# A nanobody against a Xenorhabdus peptidase C39 domain

The starting design is a nanobody that rests all three of its binding loops, the CDRs, on a peptidase C39 domain-containing protein from Xenorhabdus. All structures and binding changes described here are computed predictions, and none has been checked by measurement.

Target sequence: MSDNLLAGLVLIAGYHGVNLDSQMIKQRFCDENGNVGVTQCLLAAKKNALYARVVKKKIERLKYIQLPALILNKDKSFFILLRAEEDKFLIYDIENKNTKVIDKEKFCNIYTEELLMVSSPKSQGASML

Starting nanobody: EVQLVESGGGLVQAGGSLRLSCAASGFITRDDYFYWYRQAPGKEREWVAAIDVFFFTKYADSVKGRFTISRDNSKNTVYLQMNSLKPEDTAVYYCNVKDYRNLEDVTEYWGQGTQVTVSS

Computed backbone of the complex, before any changes:
Amino acid sequence: MSDNLLAGLVLIAGYHGVNLDSQMIKQRFCDENGNVGVTQCLLAAKKNALYARVVKKKIERLKYIQLPALILNKDKSFFILLRAEEDKFLIYDIENKNTKVIDKEKFCNIYTEELLMVSSPKSQGASML
Amino acid sequence: EVQLVESGGGLVQAGGSLRLSCAASGFITRDDYFYWYRQAPGKEREWVAAIDVFFFTKYADSVKGRFTISRDNSKNTVYLQMNSLKPEDTAVYYCNVKDYRNLEDVTEYWGQGTQVTVSS
């Protein structure tokens, strides 16, 4: 579980042009038990000039937020949300390295309404999108 | 809408190398998946390689270690570097993209293909 969270952060950072060293993060930011959870990922992001925060967002709001983001699933796993539309969601399964389009009903069954939003000053100033 | 143009095919001797290119036009998205497929005479089209939004690559077993897919988002171009070519690699190579810009109607686009012929 924690490996998928850190792996997801590294992928989103790379999407923004920021190269995170997952081994260094595991060494420097683990908790007392050697785990890299959400708190440790927030600290690691801050130290690498990324803006990351945990937020609660209802499904209807996801089409308005900055993506990609890490969504927390009900089974405590994480997916990357790449795109959100009214009734369709593009998600990336980090463990299996595949992308799927799922409808709103299926997304509702997995999404906790919690997510980790990640952004970078680089991408915020680079795109006209 | 999206047009794909493959190039770089040709005749090469066994053990040689070729680099295929697939230039995409129409629009740019970082979320698209790019694929290479090939079709030998009398055979069904088969998947060769894929590269995803995070640049992870996957390969068919028959080409693993010899072929490398890459992408350059600034040029909307996908490449297939083919090394240590064998006569059984002879085929028409096709570029394919899945366009996720409209999730209600995910569309696949195909190029016209480029011929690769490997002589012994």

Residues are numbered sequentially along each chain, not by an antibody scheme. In CDR1, Arg30 lies against the target's Tyr15, and Asp31 forms a salt bridge with its Arg83. CDR2 sets Phe54 among the target's Leu11, Tyr15, Ile80, Leu82 and Tyr92. In CDR3, Tyr100 and Leu103 cover the target's strands around Leu90 and Val101. Each mutant is made from, and compared with, the best design so far, called the parent.

## Around the target's helix and Tyr92

What happens when R30H, D52L and F54V are made together?

The mutant is predicted to be severely damaging. In the parent, Arg30 hydrogen-bonds to the backbone of the target's Tyr15, Asp52 hydrogen-bonds to its Tyr92, and Phe54 fills the hydrophobic patch there. Leucine cannot make that side-chain bond, and valine is much smaller than phenylalanine. No reliable pose emerges, so these explanations remain inferences.

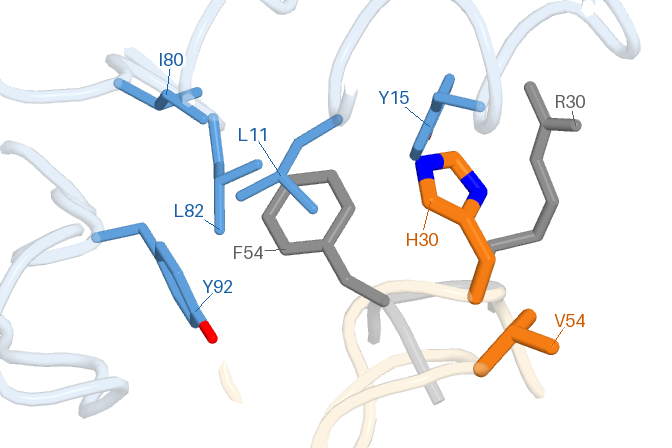
F54V and R30H, overlaid on the parent's pose near the target's Leu11, Tyr15 and Tyr92, with old side chains gray, new ones orange and target residues blue. Each close-up shows one of several predicted models, with close polar atoms joined by dashes; a bond that most other predictions lack is treated as absent in the text.

How does D52M fare alongside N102R?

This pair is also predicted to be very damaging, again without a dependable pose. Asn102 only grazes the target's Glu85, whereas Asp52 bonds to its Tyr92. Both mutants with a nonpolar residue at position 52 do badly, suggesting that the bond matters, though neither isolates it.

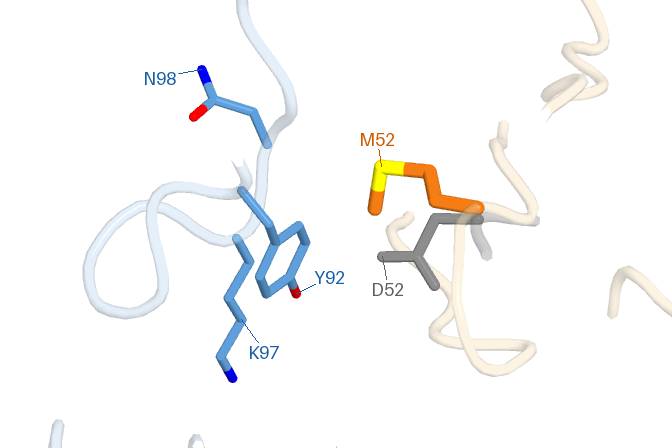
D52M beside the target's Tyr92, Lys97 and Asn98.

## CDR1 on the target's strands

What do D31L and Y33T do?

They are predicted to be advantageous, and this mutant becomes the parent. Position 31 trades its salt bridge for leucine packing against the target's Leu82, Arg83 and Leu90. Tyr33 bonds to and packs against the target's Thr99, which the smaller Thr33 scarcely reaches. Covering two target leucines may be worth more than the lost polar contacts, but the mutations are not separated.

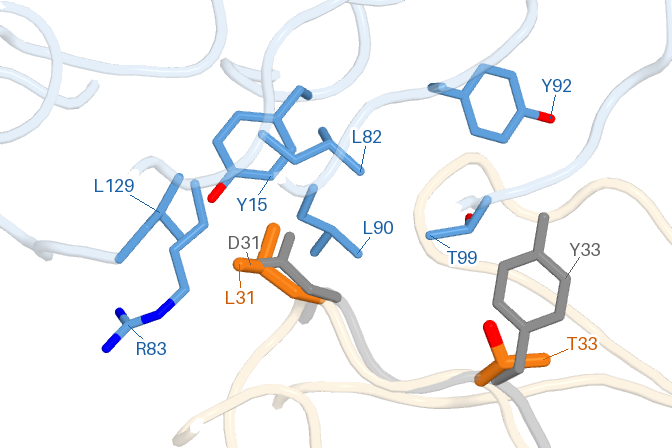
D31L and Y33T with the target's Leu82, Arg83, Leu90 and Thr99.

## The flanks of CDR2 and CDR3

What follows from F56Y with E104R?

The prediction is that both are tolerated together, and the parent stays. Phe56 touches the target's Leu11, Tyr92 and Lys97, while the more polar Tyr56 keeps only Lys97. Arg104 replaces a like-charge approach to the target's Asp87 with a salt bridge, but gives up packing on its Lys88. The changes may cancel, or each may matter little.

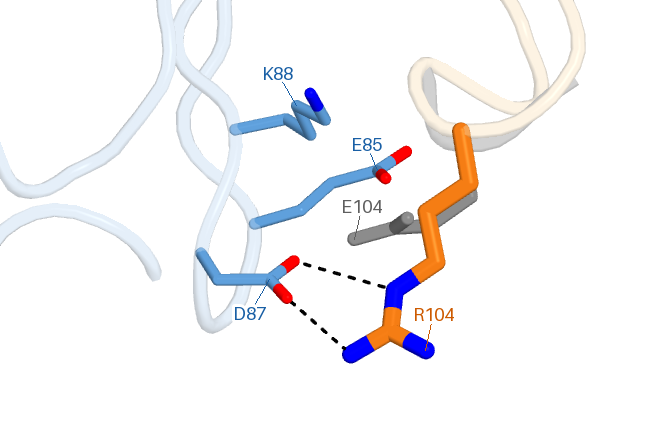
E104R near the target's Glu85, Asp87 and Lys88.

And if F56Y is paired with T107P?

This too is predicted to be tolerated, without displacing the parent. Tyr56 again touches only the target's Lys97, and neither threonine nor proline at position 107 makes a lasting contact. The extra packing of Phe56 appears dispensable.

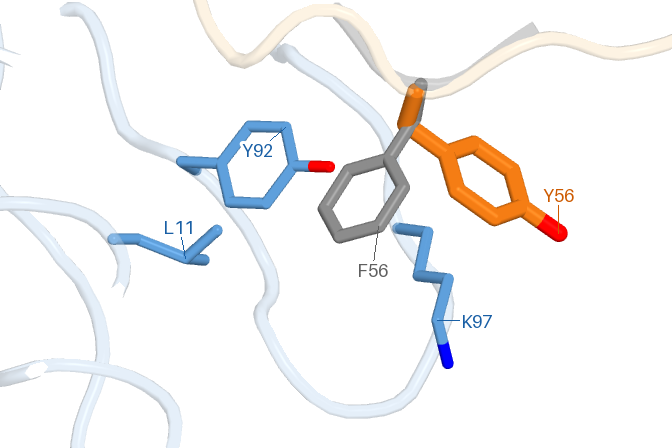
F56Y beside the target's Leu11, Tyr92 and Lys97.

## The loops around the target's Arg83

What is the effect of L31F, T33F and R101K?

A heavily damaging effect is predicted. Phe31 keeps Leu31's contacts with the target's Leu82 and Arg83 but loses Leu90, while Phe33 packs against its Thr99. Lys101 lacks the backbone hydrogen bond that Arg101 makes to the target's Arg83. The binder's Val53, Phe56 and Tyr100 each lose a contact too, so the added bulk may unsettle the wider fit.

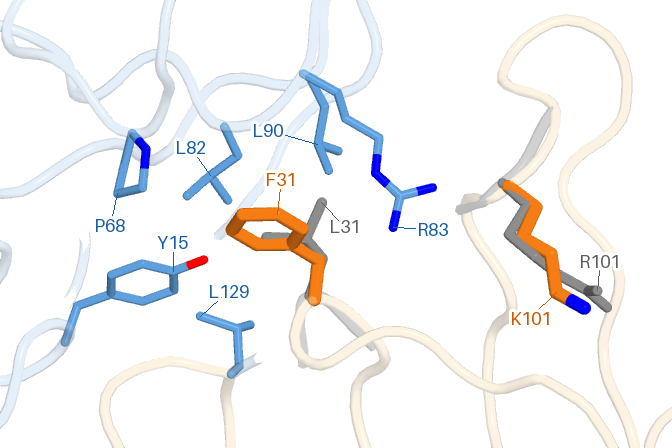
L31F and R101K near the target's Leu82, Arg83 and Leu90.

What about R101K with L103H?

The combination is predicted to be highly damaging and yields no trustworthy pose. The parent's Leu103 nestles among the target's Arg83, Glu85, Lys88, Phe89, Leu90 and Val101. A polar histidine ring may suit that site poorly, although R101K, shared with the previous mutant, could also be responsible.

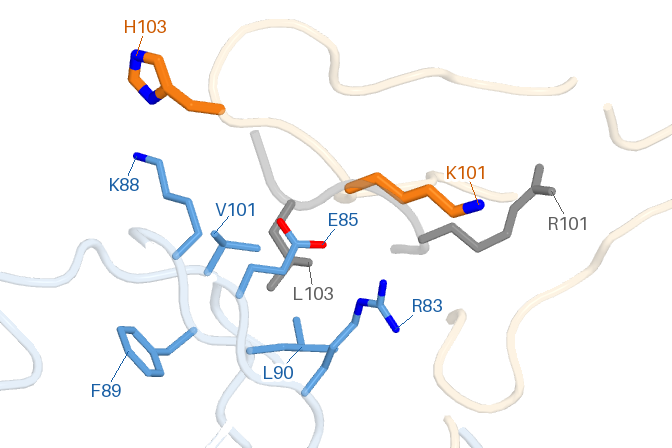
L103H and R101K, overlaid on the parent's pose among the target's Arg83, Lys88, Phe89, Leu90 and Val101.

## The edges near the target's Lys97 and Asp87

How do F56Y, K58R and D99N work out?

Together they are predicted to be advantageous, and all three pass into the new parent. Tyr56 again keeps only the target's Lys97. Lys58 bonds to the backbone of that residue, whereas Arg58 bonds to the backbone of the target's Asn96. Position 99 loses a negative charge but has no steady contact before or after. These contacts do not clearly explain the gain, and no mutation can be credited alone.

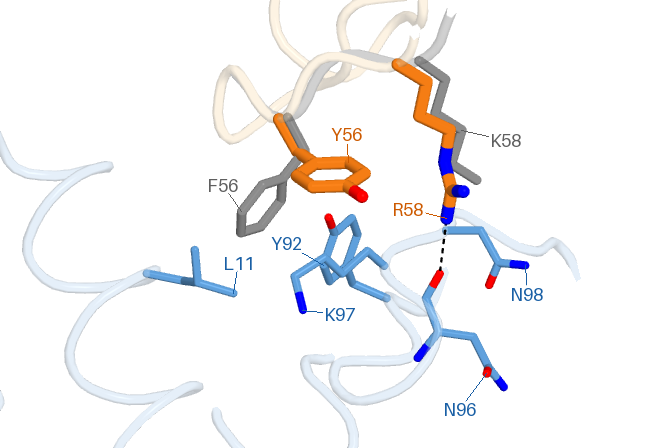
F56Y and K58R near the target's Tyr92, Asn96 and Lys97.

Where do Y56D and E104H lead?

They are predicted to be damaging. His104 hydrogen-bonds to the target's Asp87, removing the like-charge pairing, and still packs on its Lys88. However, Asp56 only brushes the target's Tyr92 and Lys97, where Tyr56 rests on the lysine. The binder's Val53 and Leu103 also lose contact with the target's Tyr92 and Phe89, respectively. Lost packing plausibly outweighs the new polar contact.

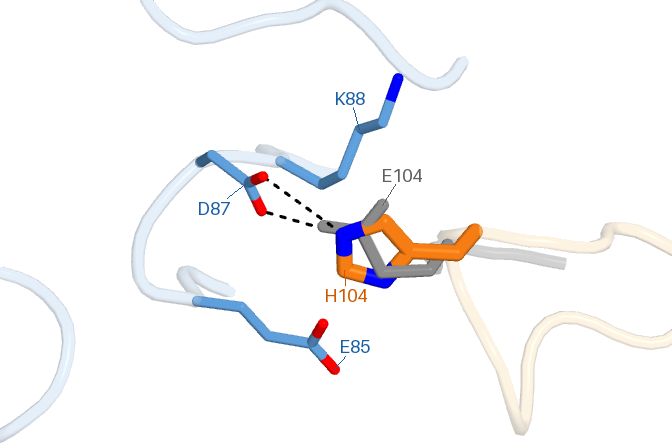
E104H beside the target's Glu85, Asp87 and Lys88.

## CDR1 and CDR3 over the strands

What comes of L31I, Y100L and R101L?

The set is predicted to be strongly damaging. Positions 100 and 101 keep their backbone bonds to the target's Arg83, but Leu100 packs only on its Leu90, where Tyr100 also covers Thr99 and Val101. Ile31 touches the target's Arg83 in place of Leu82. Reduced coverage of the strands is a likely cause, which backbone bonds alone do not seem to offset.

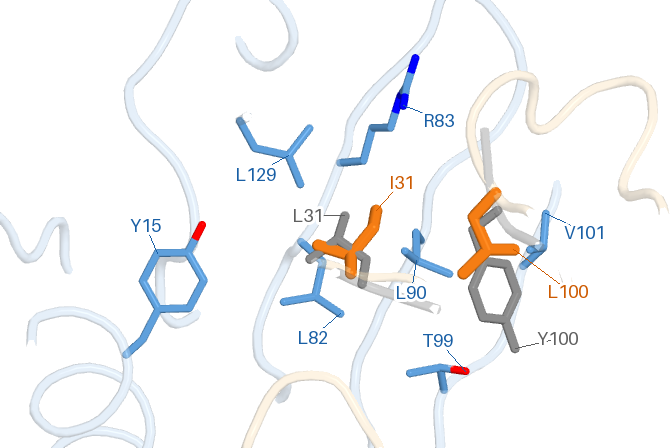
Y100L and L31I over the target's Leu82, Arg83, Leu90, Thr99 and Val101.

How does R101Y with E104R compare?

This mutant is predicted to be tolerated and is not carried forward. Tyr101 preserves the backbone bond to the target's Arg83, so arginine seems replaceable here. Arg104 again pairs with the target's Asp87 and leaves its Lys88, with no net gain.

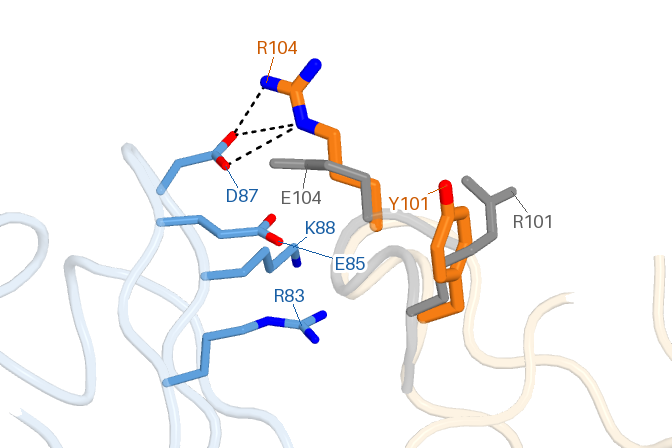
E104R and R101Y near the target's Arg83, Glu85, Asp87 and Lys88.

What do the shorter side chains of L31A and E104D bring?

Little changes: they are predicted to be tolerated, and the parent is kept. Ala31 gives up most of Leu31's packing on the target's Leu82 and Leu90. Asp104 still touches the target's Lys88 but no longer crowds its Asp87. New hydrogen bonds from Arg30 and Tyr100 to the backbone of the target's Met128 and Thr99 may compensate. The result cautions against crediting the earlier gain to Leu31 packing alone.

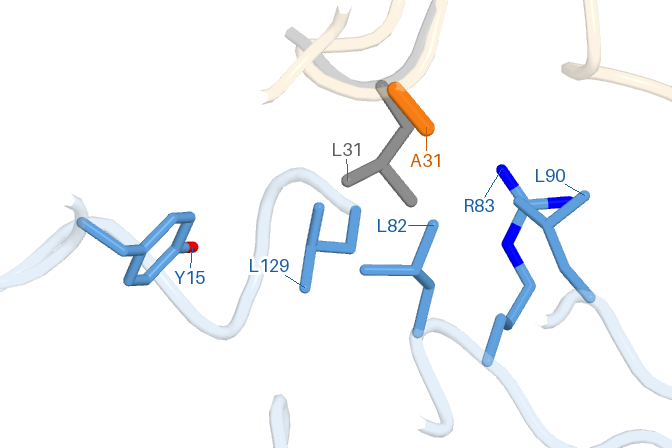
L31A near the target's Leu82, Arg83 and Leu90.

## Across the three loops

What results from R30W, R58Y and R101S?

The predicted result is severely damaging. Trp30 packs on the target's Tyr15, Pro68 and Leu82 but lacks Arg30's bond to the Tyr15 backbone. Tyr58 bonds to the backbone of the target's Lys97 instead of Asn96, and Ser101 keeps the bond to its Arg83. Elsewhere, Val53 and Phe54 leave the target's Tyr15, and Tyr100 loses its Arg83 bond. The bulky tryptophan may gain contacts at its neighbors' expense.

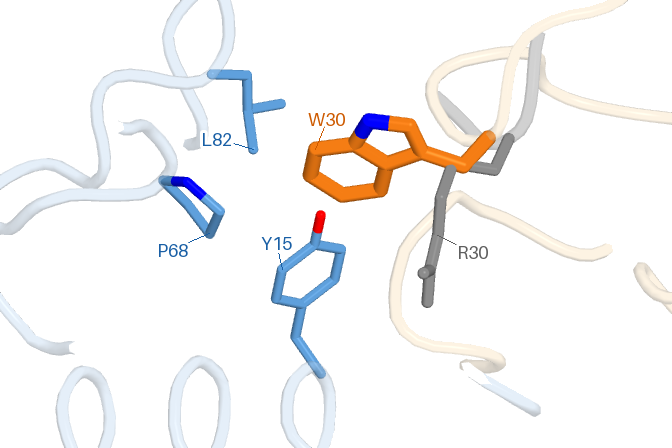
R30W with the target's Tyr15, Pro68 and Leu82.

What if Y56F joins R101Y and E104R?

The trio is predicted to be tolerated, leaving the parent in place. Phe56 packs on the target's Lys97 just as Tyr56 does. Tyr101 keeps its backbone bond and touches the target's Leu129, while Arg104 pairs with its Asp87. The outcome matches that of R101Y and E104R alone, so the hydroxyl at position 56 seems unimportant.

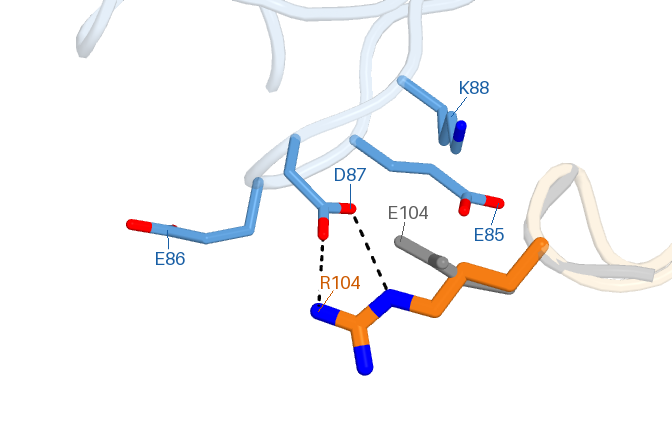
E104R beside the target's Glu85, Glu86, Asp87 and Lys88.

How do R30K, Y56D and L103M turn out?

They are predicted to be very damaging. Lys30 loses both the hydrogen bond and the packing of Arg30 at the target's Tyr15, and merely skims its Met128. Asp56 still touches the target's Lys97, and Met103 reaches the same residues as Leu103. Position 30 is the most visible loss, though the other mutations may contribute.

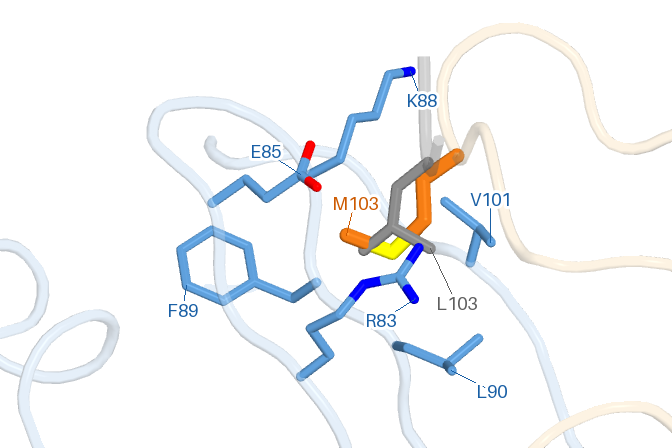
L103M among the target's Arg83, Glu85, Lys88, Phe89, Leu90 and Val101.

## The resulting interface

The best design overall carries D31L, Y33T, F56Y, K58R and D99N. It is predicted to bind far better than the start, with a confidently modelled interface.

Final nanobody: EVQLVESGGGLVQAGGSLRLSCAASGFITRLDTFYWYRQAPGKEREWVAAIDVFFYTRYADSVKGRFTISRDNSKNTVYLQMNSLKPEDTAVYYCNVKNYRNLEDVTEYWGQGTQVTVSS

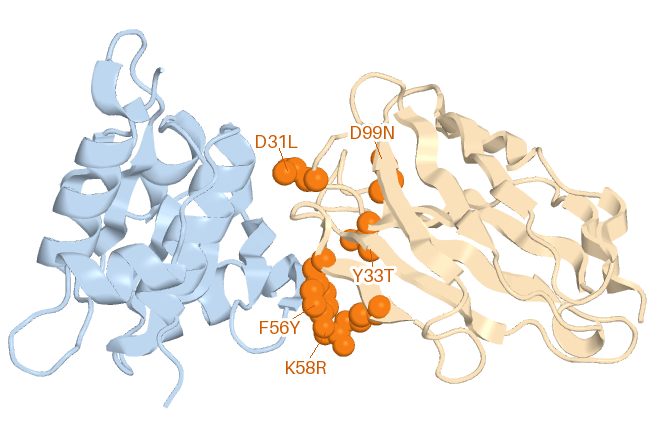
The final complex, with the target pale blue, the binder pale orange and side chains that differ from the start as orange spheres.

What does this target want from a binder?

The predictions favor two well-packed patches, though every mutant combines changes, so single-position lessons are inferences. At the target's Tyr15 and Tyr92, they favor the hydrogen bonds of Arg30 and Asp52 around the aromatic Phe54. Over its Leu90 and Val101, they favor a broad ring at position 100 and leucine at 103, with backbone bonds from positions 100 and 101 to its Arg83.

Around these patches, the predictions favor leucine or alanine at position 31 together with a small Thr33, either phenylalanine or tyrosine at 56, and Arg58 with Asn99. Position 101 accepts arginine or tyrosine, while a salt bridge from 104 brings no evident benefit. They weigh against replacing Arg30, making position 52 nonpolar, shrinking the rings at 54, 56 or 100, and adding bulk to CDR1 that disturbs neighboring contacts.